# Reading a minibinder's interface with a probable thymidylate kinase

The starting design is a 68-residue minibinder that lays two helices against a probable thymidylate kinase from Methanococcales. All structures and binding effects described here come from prediction, not measurement.

Target sequence: MFIVFEGIDGSGKTTISKKLAKSINAFWTYEPSNSVVGELIRKILSGNVKVDDKTLALLFSADRIEHNKKIKEELRYRDVVCDRYLYSSIAYQSVAGVDEDFIRSINRYALKPDLVFLLICDIETALKRINTKDIFEKKEFLEKVQEKYLDLAKKEGFVIIDTTDRTVEDVYSEVFKTVKLRSNYGF

Starting binder sequence: MKSRRESDEEWAAEEAEAAEDRARRAGSAGSPYSPDELFYLYFRARAKMKELGTEGDETPAEFLERLR

A model of the two together, with the target as the first chain:
Amino acid sequence: MFIVFEGIDGSGKTTISKKLAKSINAFWTYEPSNSVVGELIRKILSGNVKVDDKTLALLFSADRIEHNKKIKEELRYRDVVCDRYLYSSIAYQSVAGVDEDFIRSINRYALKPDLVFLLICDIETALKRINTKDIFEKKEFLEKVQEKYLDLAKKEGFVIIDTTDRTVEDVYSEVFKTVKLRSNYGF
Amino acid sequence: MKSRRESDEEWAAEEAEAAEDRARRAGSAGSPYSPDELFYLYFRARAKMKELGTEGDETPAEFLERLR
Repeated sequence: MFIVFEGIDGSGKTTISKKLAKSINAFWTYEPSNSVVGELIRKILSGNVKVDDKTLALLFSADRIEHNKKIKEELRYRDVVCDRYLYSSIAYQSVAGVDEDFIRSINRYALKPDLVFLLICDIETALKRINTKDIFEKKEFLEKVQEKYLDLAKKEGFVIIDTTDRTVEDVYSEVFKTVKLRSNYGF
Repeated sequence: MKSRRESDEEWAAEEAEAAEDRARRAGSAGSPYSPDELFYLYFRARAKMKELGTEGDETPAEFLERLR
């Protein structure tokens, strides 16, 4: 089963995706991936290389094509849990001004997840969970990104889990139960 | 039963550990920024640069540094 975790920074997706992958003996992976294309993306994100926004969108798509080869191979033997995927590209890049139809078009052959978890939390809580110095300038951007994720959840049928005022263990338990229920519908 | 502050501290600690493990797997252990921090900072900077109309020679990293 191909399982994806999405959410804003501080929502808990990396923690929960890792815990789930460990408990079900799944392959834990992420995007940008560890490919050569993923390395280039990380250099761009660090500000070491200047590129057009559409160039970066295409690089994420290219990395996803290479990453899908690894995901498909691992799926022959075990479940895959992926920290960020196509919906991160849509949510963050569209809020940053890239046309969503363009992003979807260049990703039309991306492997479809069997299950997507969207972890949400109230923005002030998310900001306290991340180590940042400037809370006010970040709040508006994260609000827009989470609103976009919620719109995607309605269109794509994501399982929404609110992590506000919940422990790591409580959130993990709900995620694990959901995965077990979905696994029981298979042949 | 944990308070909101105690829960948020637990999440922050768990996220830091998970981010470090992810960085080790990517061969970028010891980076000053987690993968999520780079992702967030970049797109926040791009969104703000477009809003202010300051696109040009400045990189997103240079833009954020100038605002500090």

The binder's first helix sets Trp11 among target residues including Ile16, Arg129 and Val168, then runs past the target's Thr15 to its Trp28 and Tyr30. The second helix presents Phe39, Tyr40, Tyr42 and Phe43 to a largely hydrophobic surface that includes the target's Leu45, Leu56, Phe60, Tyr92 and Phe141. Salt bridges flank both helices.

Each mutant is made from the working design, meaning the best so far, and is compared with it.

## The second helix and the contact at target Thr15

Changing arginine 44 to phenylalanine in the binder is expected to lower affinity sharply. Arg44, on the second helix, lies against the target's Lys138 and Phe141. A ring might seem a good way to keep that packing and remove a positive charge beside the lysine, but the mutant cannot be placed reliably on the target, so contacts do not explain the loss. The working design is unchanged.

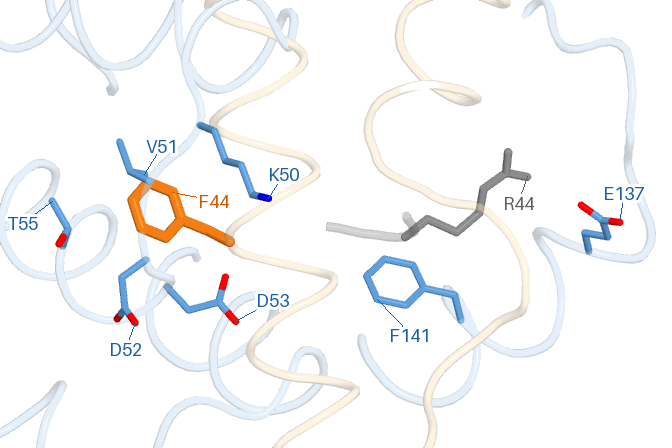
Binder arginine 44 (gray) to phenylalanine (orange), overlaid on the earlier pose, with target residues including Asp53, Glu137 and Phe141 in blue. Here and below, any dashes link polar atoms that lie close in one sampled model; the text counts only contacts that most of the models share.

As for glutamate 15 to threonine with tyrosine 42 to methionine, the binder ends up with far worse predicted binding. Its Glu15 hydrogen-bonds to the target's Thr15, while its Tyr42 covers the target's Ile44, Leu45 and Leu56. Shortening one side chain or removing the other's ring could be costly, but the mutant's pose is too uncertain to say. Neither substitution is kept.

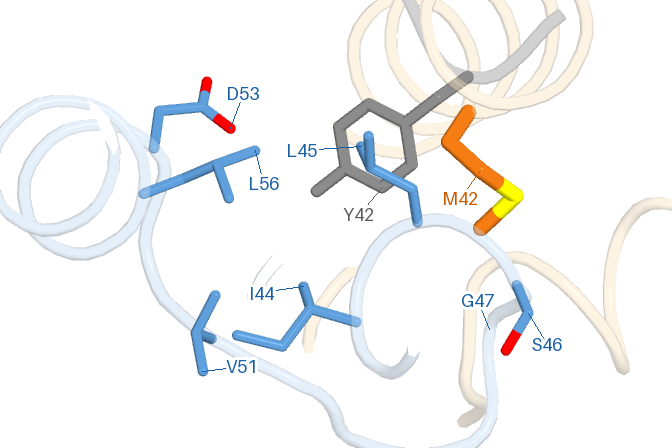
Binder tyrosine 42 to methionine, near target Ile44, Leu45 and Leu56.

The tyrosine 40 to phenylalanine mutant brings no real gain or loss in predicted binding. Either ring on the binder touches the target's Asp9, Lys138, Phe141 and Leu142, which suggests that the hydroxyl contributes little. The substitution is not adopted.

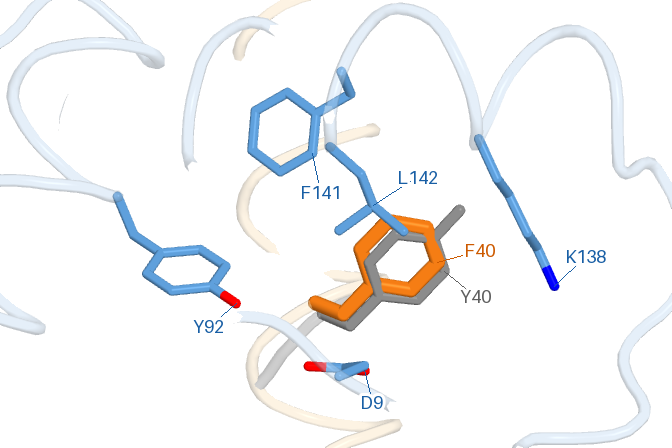
Binder tyrosine 40 to phenylalanine, near target Asp9, Lys138, Phe141 and Leu142.

The expected effect of arginine 44 to valine with lysine 50 to phenylalanine is that binding gets much weaker. The binder's Lys50 forms a salt bridge with the target's Asp53 and a hydrogen bond to the backbone of its Ala96, and a phenylalanine side chain can do neither. Valine also has less reach than arginine and suits a helix less well. With no dependable pose, either explanation remains possible, and both substitutions are dropped.

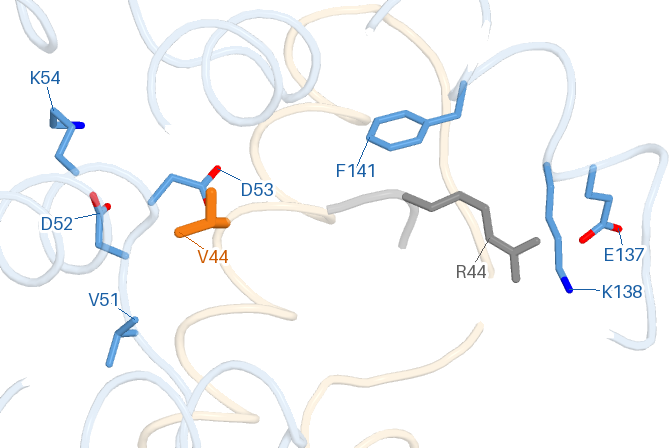
Binder arginine 44 to valine, overlaid on the earlier pose, near target Asp53, Lys138 and Phe141.

## Charged and aromatic contacts on both helices

With arginine 22 changed to lysine, the design is predicted to prove a superior binder. Lysine keeps the packing against the target's Trp28 and Tyr30 and the salt bridge to its Asp83. It loses a hydrogen bond to the target's Glu31 backbone and sits near the positive charge of target Arg84 as well as Lys13, so local contacts do not explain the gain. Elsewhere, binder Lys2 reaches target Thr167, and the backbone of binder Arg25 bonds to target Asn34. Lys22 joins the working design.

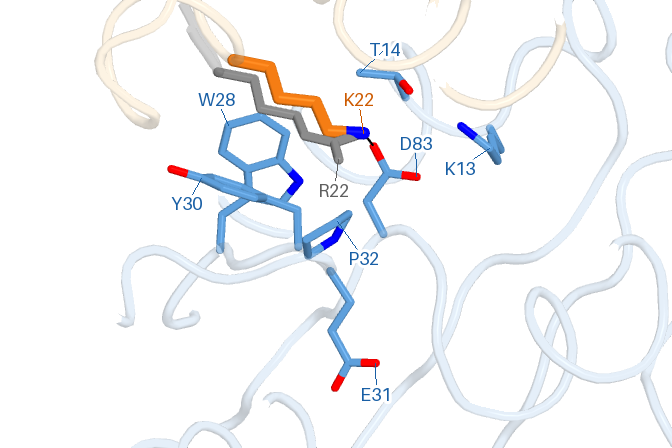
Binder arginine 22 to lysine, near target Lys13, Trp28, Tyr30 and Asp83.

The binder with serine 7 to arginine and tyrosine 40 to glutamate is expected to bind far more tightly than the working design. Ser7 only grazes the target's Arg166 and Thr167, whereas Arg7 rests against both and engages target Asp165 through a salt bridge and a hydrogen bond to its backbone. Binder Glu40 retains much of the tyrosine's packing and adds a salt bridge to target Lys138, although binder Asp8 loses its bridge to target Arg129. Each new charge meets an opposite one, a plausible source of the gain, but their shares cannot be separated. Both are carried forward.

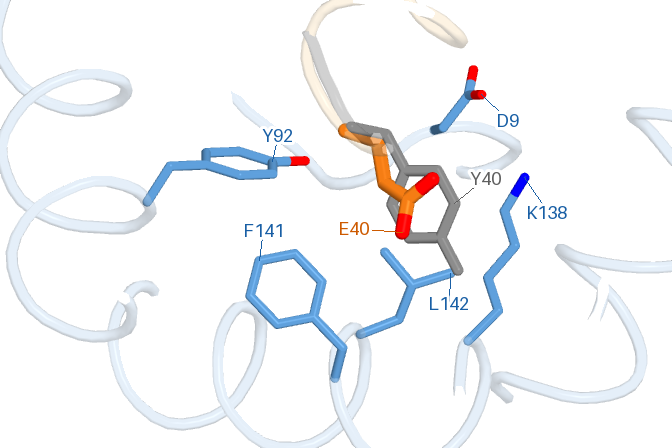
Binder tyrosine 40 to glutamate, near target Tyr92, Lys138, Phe141 and Leu142.

Changing tryptophan 11 to isoleucine in the binder is expected to reduce affinity greatly. The broad indole fits among the target's Gly12, Ile16, Arg129, Val168 and Val171 and hydrogen-bonds to the backbone of its Arg166. Isoleucine makes no lasting contact, and binder Arg4 and Arg7 lose their salt bridges to target Asp165. Trp11 appears to anchor this whole end of the helix, and it stays.

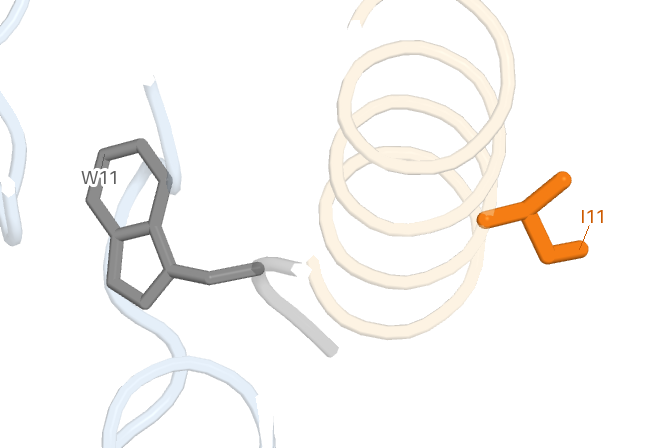
Binder tryptophan 11 to isoleucine, with the old binder overlaid on the new pose and no target residue near enough to draw.

As for phenylalanine 39 to arginine with glycine 56 to tyrosine, predicted binding ends up far worse. Binder Phe39 nestles against the target's Leu45, Phe60, Arg84 and Tyr92, while Gly56, in a loop, just brushes target Lys50. Arginine would bring a positive charge into a mostly hydrophobic site beside another arginine, and tyrosine could strain the loop. No trustworthy pose is available to check either idea, and the pair is discarded.

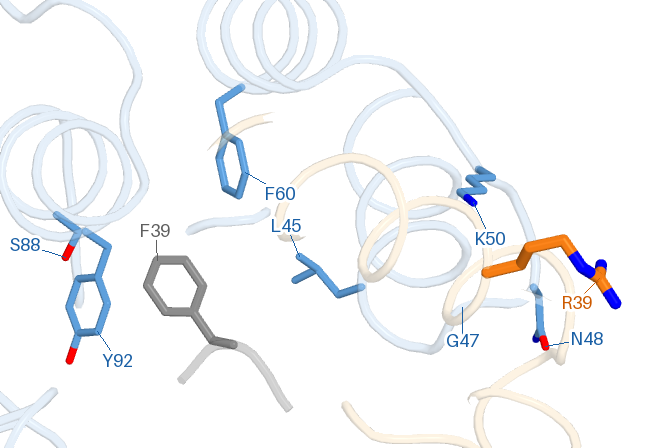
Binder phenylalanine 39 to arginine, overlaid on the earlier pose, near target Leu45, Phe60 and Tyr92.

## The surface from target Leu45 to Phe141

The mutant combining leucine 38 to glutamine with arginine 44 to phenylalanine is a keeper, predicted to bind better. Binder Gln38 preserves the leucine's contact with target Leu45 and Ser46 and adds a hydrogen bond to the Leu45 backbone. Binder Phe44 gives up the arginine's polar links to target Asp134 and Phe136, but lies against Glu137, Lys138 and Phe141 without repelling the lysine.

The same phenylalanine fares very poorly alone in the starting design, so its effect seems to depend on Gln38, the earlier substitutions, or both. Gln38 and Phe44 enter the working design together.

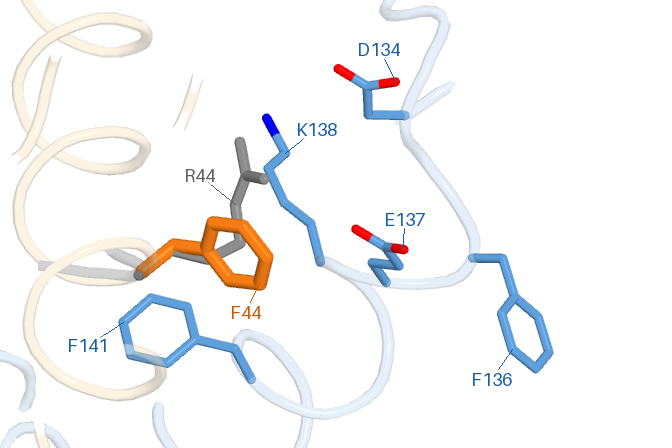
Binder arginine 44 to phenylalanine, near target Asp134, Glu137, Lys138 and Phe141.

The predicted effect of glutamate 40 to tryptophan with phenylalanine 43 to methionine is that binding gets much weaker. In the current pose, binder Glu40 hydrogen-bonds to the target's Tyr92 and Asp9 backbone instead of pairing with Lys138. Tryptophan touches more of the target, reaching Ile130 and Thr132, but forfeits those bonds. Binder Met43 loses the ring's contact with target Leu56 and Phe60. The added bulk apparently cannot repay these losses, and neither substitution is kept.

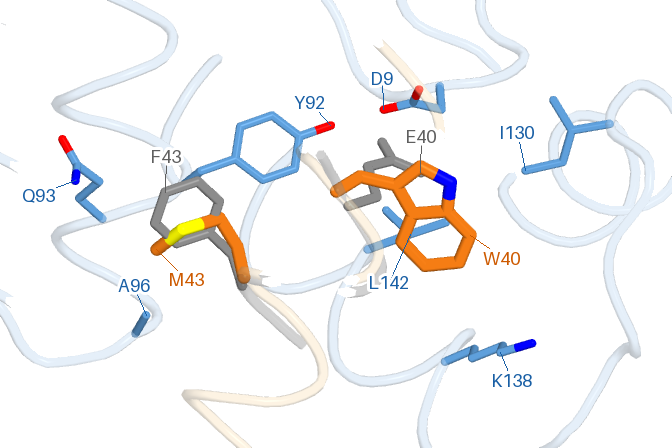
Binder glutamate 40 to tryptophan and phenylalanine 43 to methionine, near target Asp9, Tyr92, Gln93 and Ile130.

With tyrosine 42 to tryptophan and threonine 59 to isoleucine installed, the design is expected to prove an inferior binder. Trp42 still covers the target's Ile44, Leu45 and Leu56. Ile59, lacking a hydroxyl, loses the hydrogen bond to the target's Gly47 backbone, along with packing against Asn48 and Val49. Binder Gln38 also lets go of target Leu45. Disturbing this polar edge may account for the decline, and the pair is set aside.

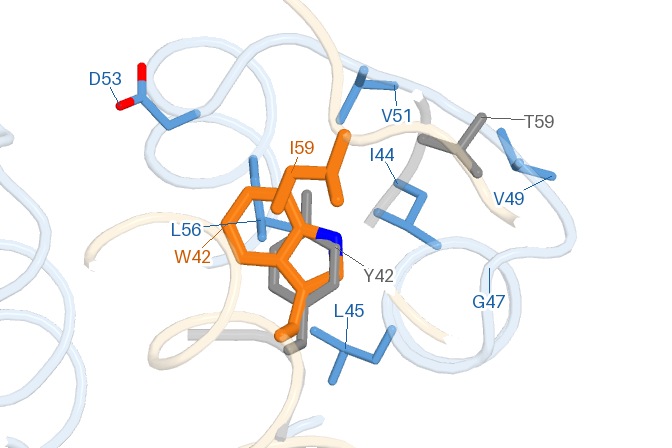
Binder tyrosine 42 to tryptophan and threonine 59 to isoleucine, near target Leu45, Gly47, Val49 and Leu56.

The binder with aspartate 21 to leucine and tyrosine 42 to arginine is predicted to bind far less tightly than the working design. Leu21 touches the target's Lys18 and Trp28 but cannot replace the aspartate's salt bridge to that lysine. Binder Arg42 bonds to the backbone of target Leu45 and Ser46 while leaving Ile44 and Leu56. Putting a hydrophobic group at a charged site and a charge at a hydrophobic one could each do harm. Neither is carried forward.

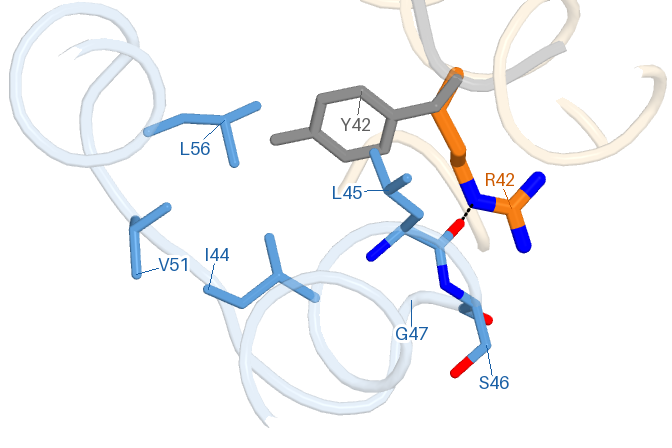
Binder tyrosine 42 to arginine, near target Ile44, Leu45, Ser46 and Leu56.

## Around target Asp9 and out to the rim

Changing arginine 25 to glutamine and glutamate 40 to aspartate in the binder is expected to leave affinity essentially intact. Gln25 stays against the target's Trp28 and Tyr30 and removes a positive charge near its Lys18. Asp40 keeps the hydrogen bonds to target Tyr92 and Asp9 and gains a salt bridge with target Arg84, while binder Ala26 loses a backbone bond to target Tyr30. The main contacts survive, which fits the even outcome, and the working design stands.

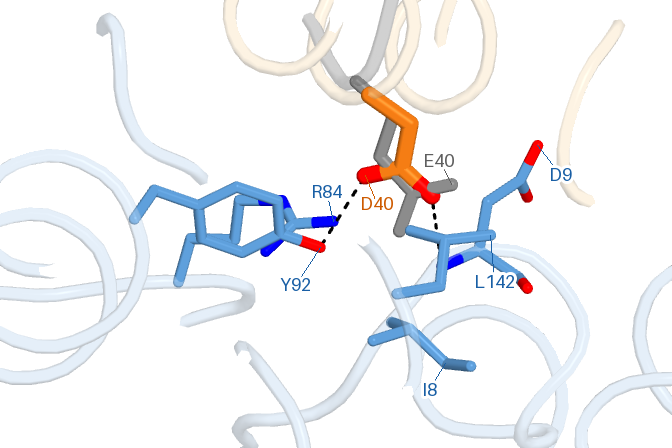
Binder glutamate 40 to aspartate, near target Asp9, Arg84 and Tyr92.

As for glutamate 15 to aspartate, the binder ends up with worse predicted binding. The shorter acid still hydrogen-bonds to target Thr15 and no longer sits near the negative charge of target Asp9, so the contacts offer no clear cause. Glutamate's extra reach or its greater preference for helices may matter. Glu15 stays.

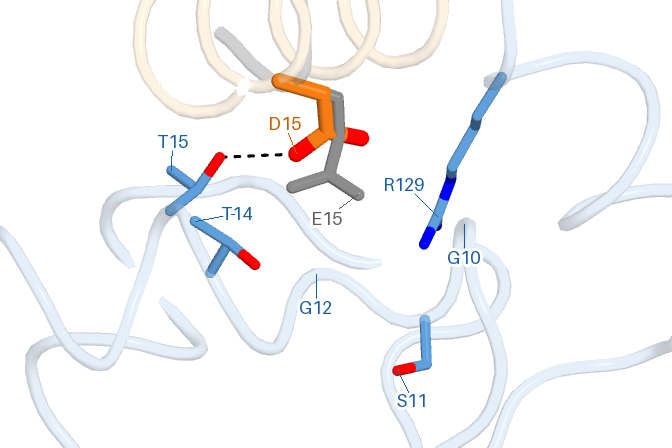
Binder glutamate 15 to aspartate, near target Gly12, Thr14, Thr15 and Arg129.

The mutant combining aspartate 36 to glutamate with phenylalanine 44 to leucine is one to drop, predicted to bind worse. Binder Glu36 keeps the salt bridges to target Lys13 and Arg84, and Leu44 touches the same target residues as the ring. Elsewhere, the backbones of binder Ala26 and Glu37 lose hydrogen bonds to target Arg42 and Asp9, though other contacts form. A subtle shift in fit is possible, but it cannot be assigned to either substitution.

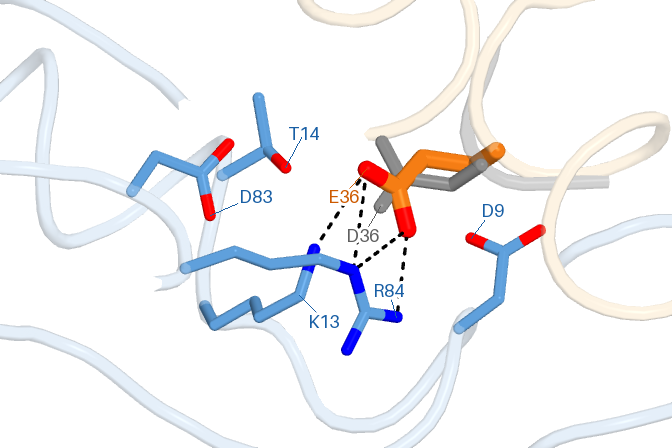
Binder aspartate 36 to glutamate, near target Asp9, Lys13, Asp83 and Arg84.

The expected effect of leucine 67 to lysine is that binding gets neither stronger nor weaker. Leu67, on the binder's third helix, has no persistent contact with the target, whereas lysine reaches the target's Phe136. This peripheral contact seems to add little, and the substitution is not adopted.

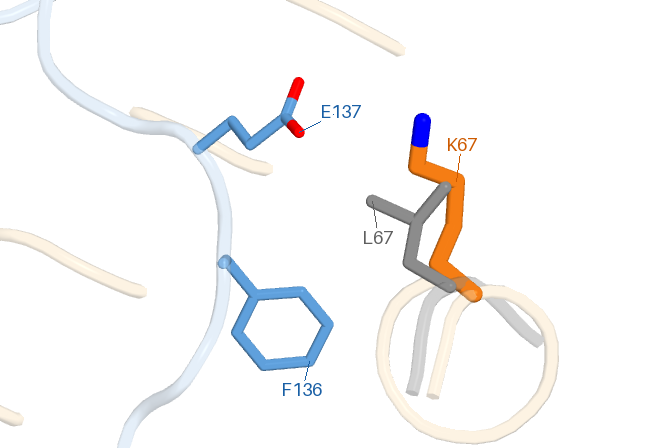
Binder leucine 67 to lysine, near target Phe136 and Glu137.

## The interface as a whole

The best design carries serine 7 to arginine, arginine 22 to lysine, leucine 38 to glutamine, tyrosine 40 to glutamate and arginine 44 to phenylalanine. It is predicted to bind far better than the starting design, and its interface is modelled with confidence.

Final binder sequence: MKSRRERDEEWAAEEAEAAEDKARRAGSAGSPYSPDEQFELYFFARAKMKELGTEGDETPAEFLERLR

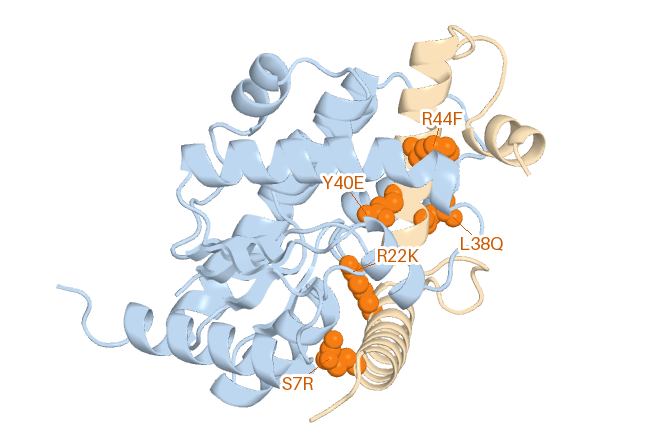
The final complex, with the target pale blue, the binder pale orange and the side chains that differ from the start as orange spheres.

On the binder's first helix, the predictions favor tryptophan as the anchor at 11, glutamate over aspartate at 15, and lysine over arginine at 22. Each of these preferences rests on a single substitution. Arginine at 7, facing target Asp165, is favored as part of a pair.

On the second helix, where the evidence comes mostly from pairs, they favor the aromatic residues Phe39, Tyr42 and Phe43 against the target's hydrophobic surface. Around these belong well-matched polar groups: aspartate at 36, glutamine at 38, an acid at 40 and lysine at 50. Phenylalanine at 44 is favored only in company with the other retained substitutions.

The predictions argue against shrinking the tryptophan anchor, putting positive charge at binder positions 39 or 42, and trading the salt bridges or hydrogen bonds at 21, 40, 50 and 59 for hydrophobic bulk.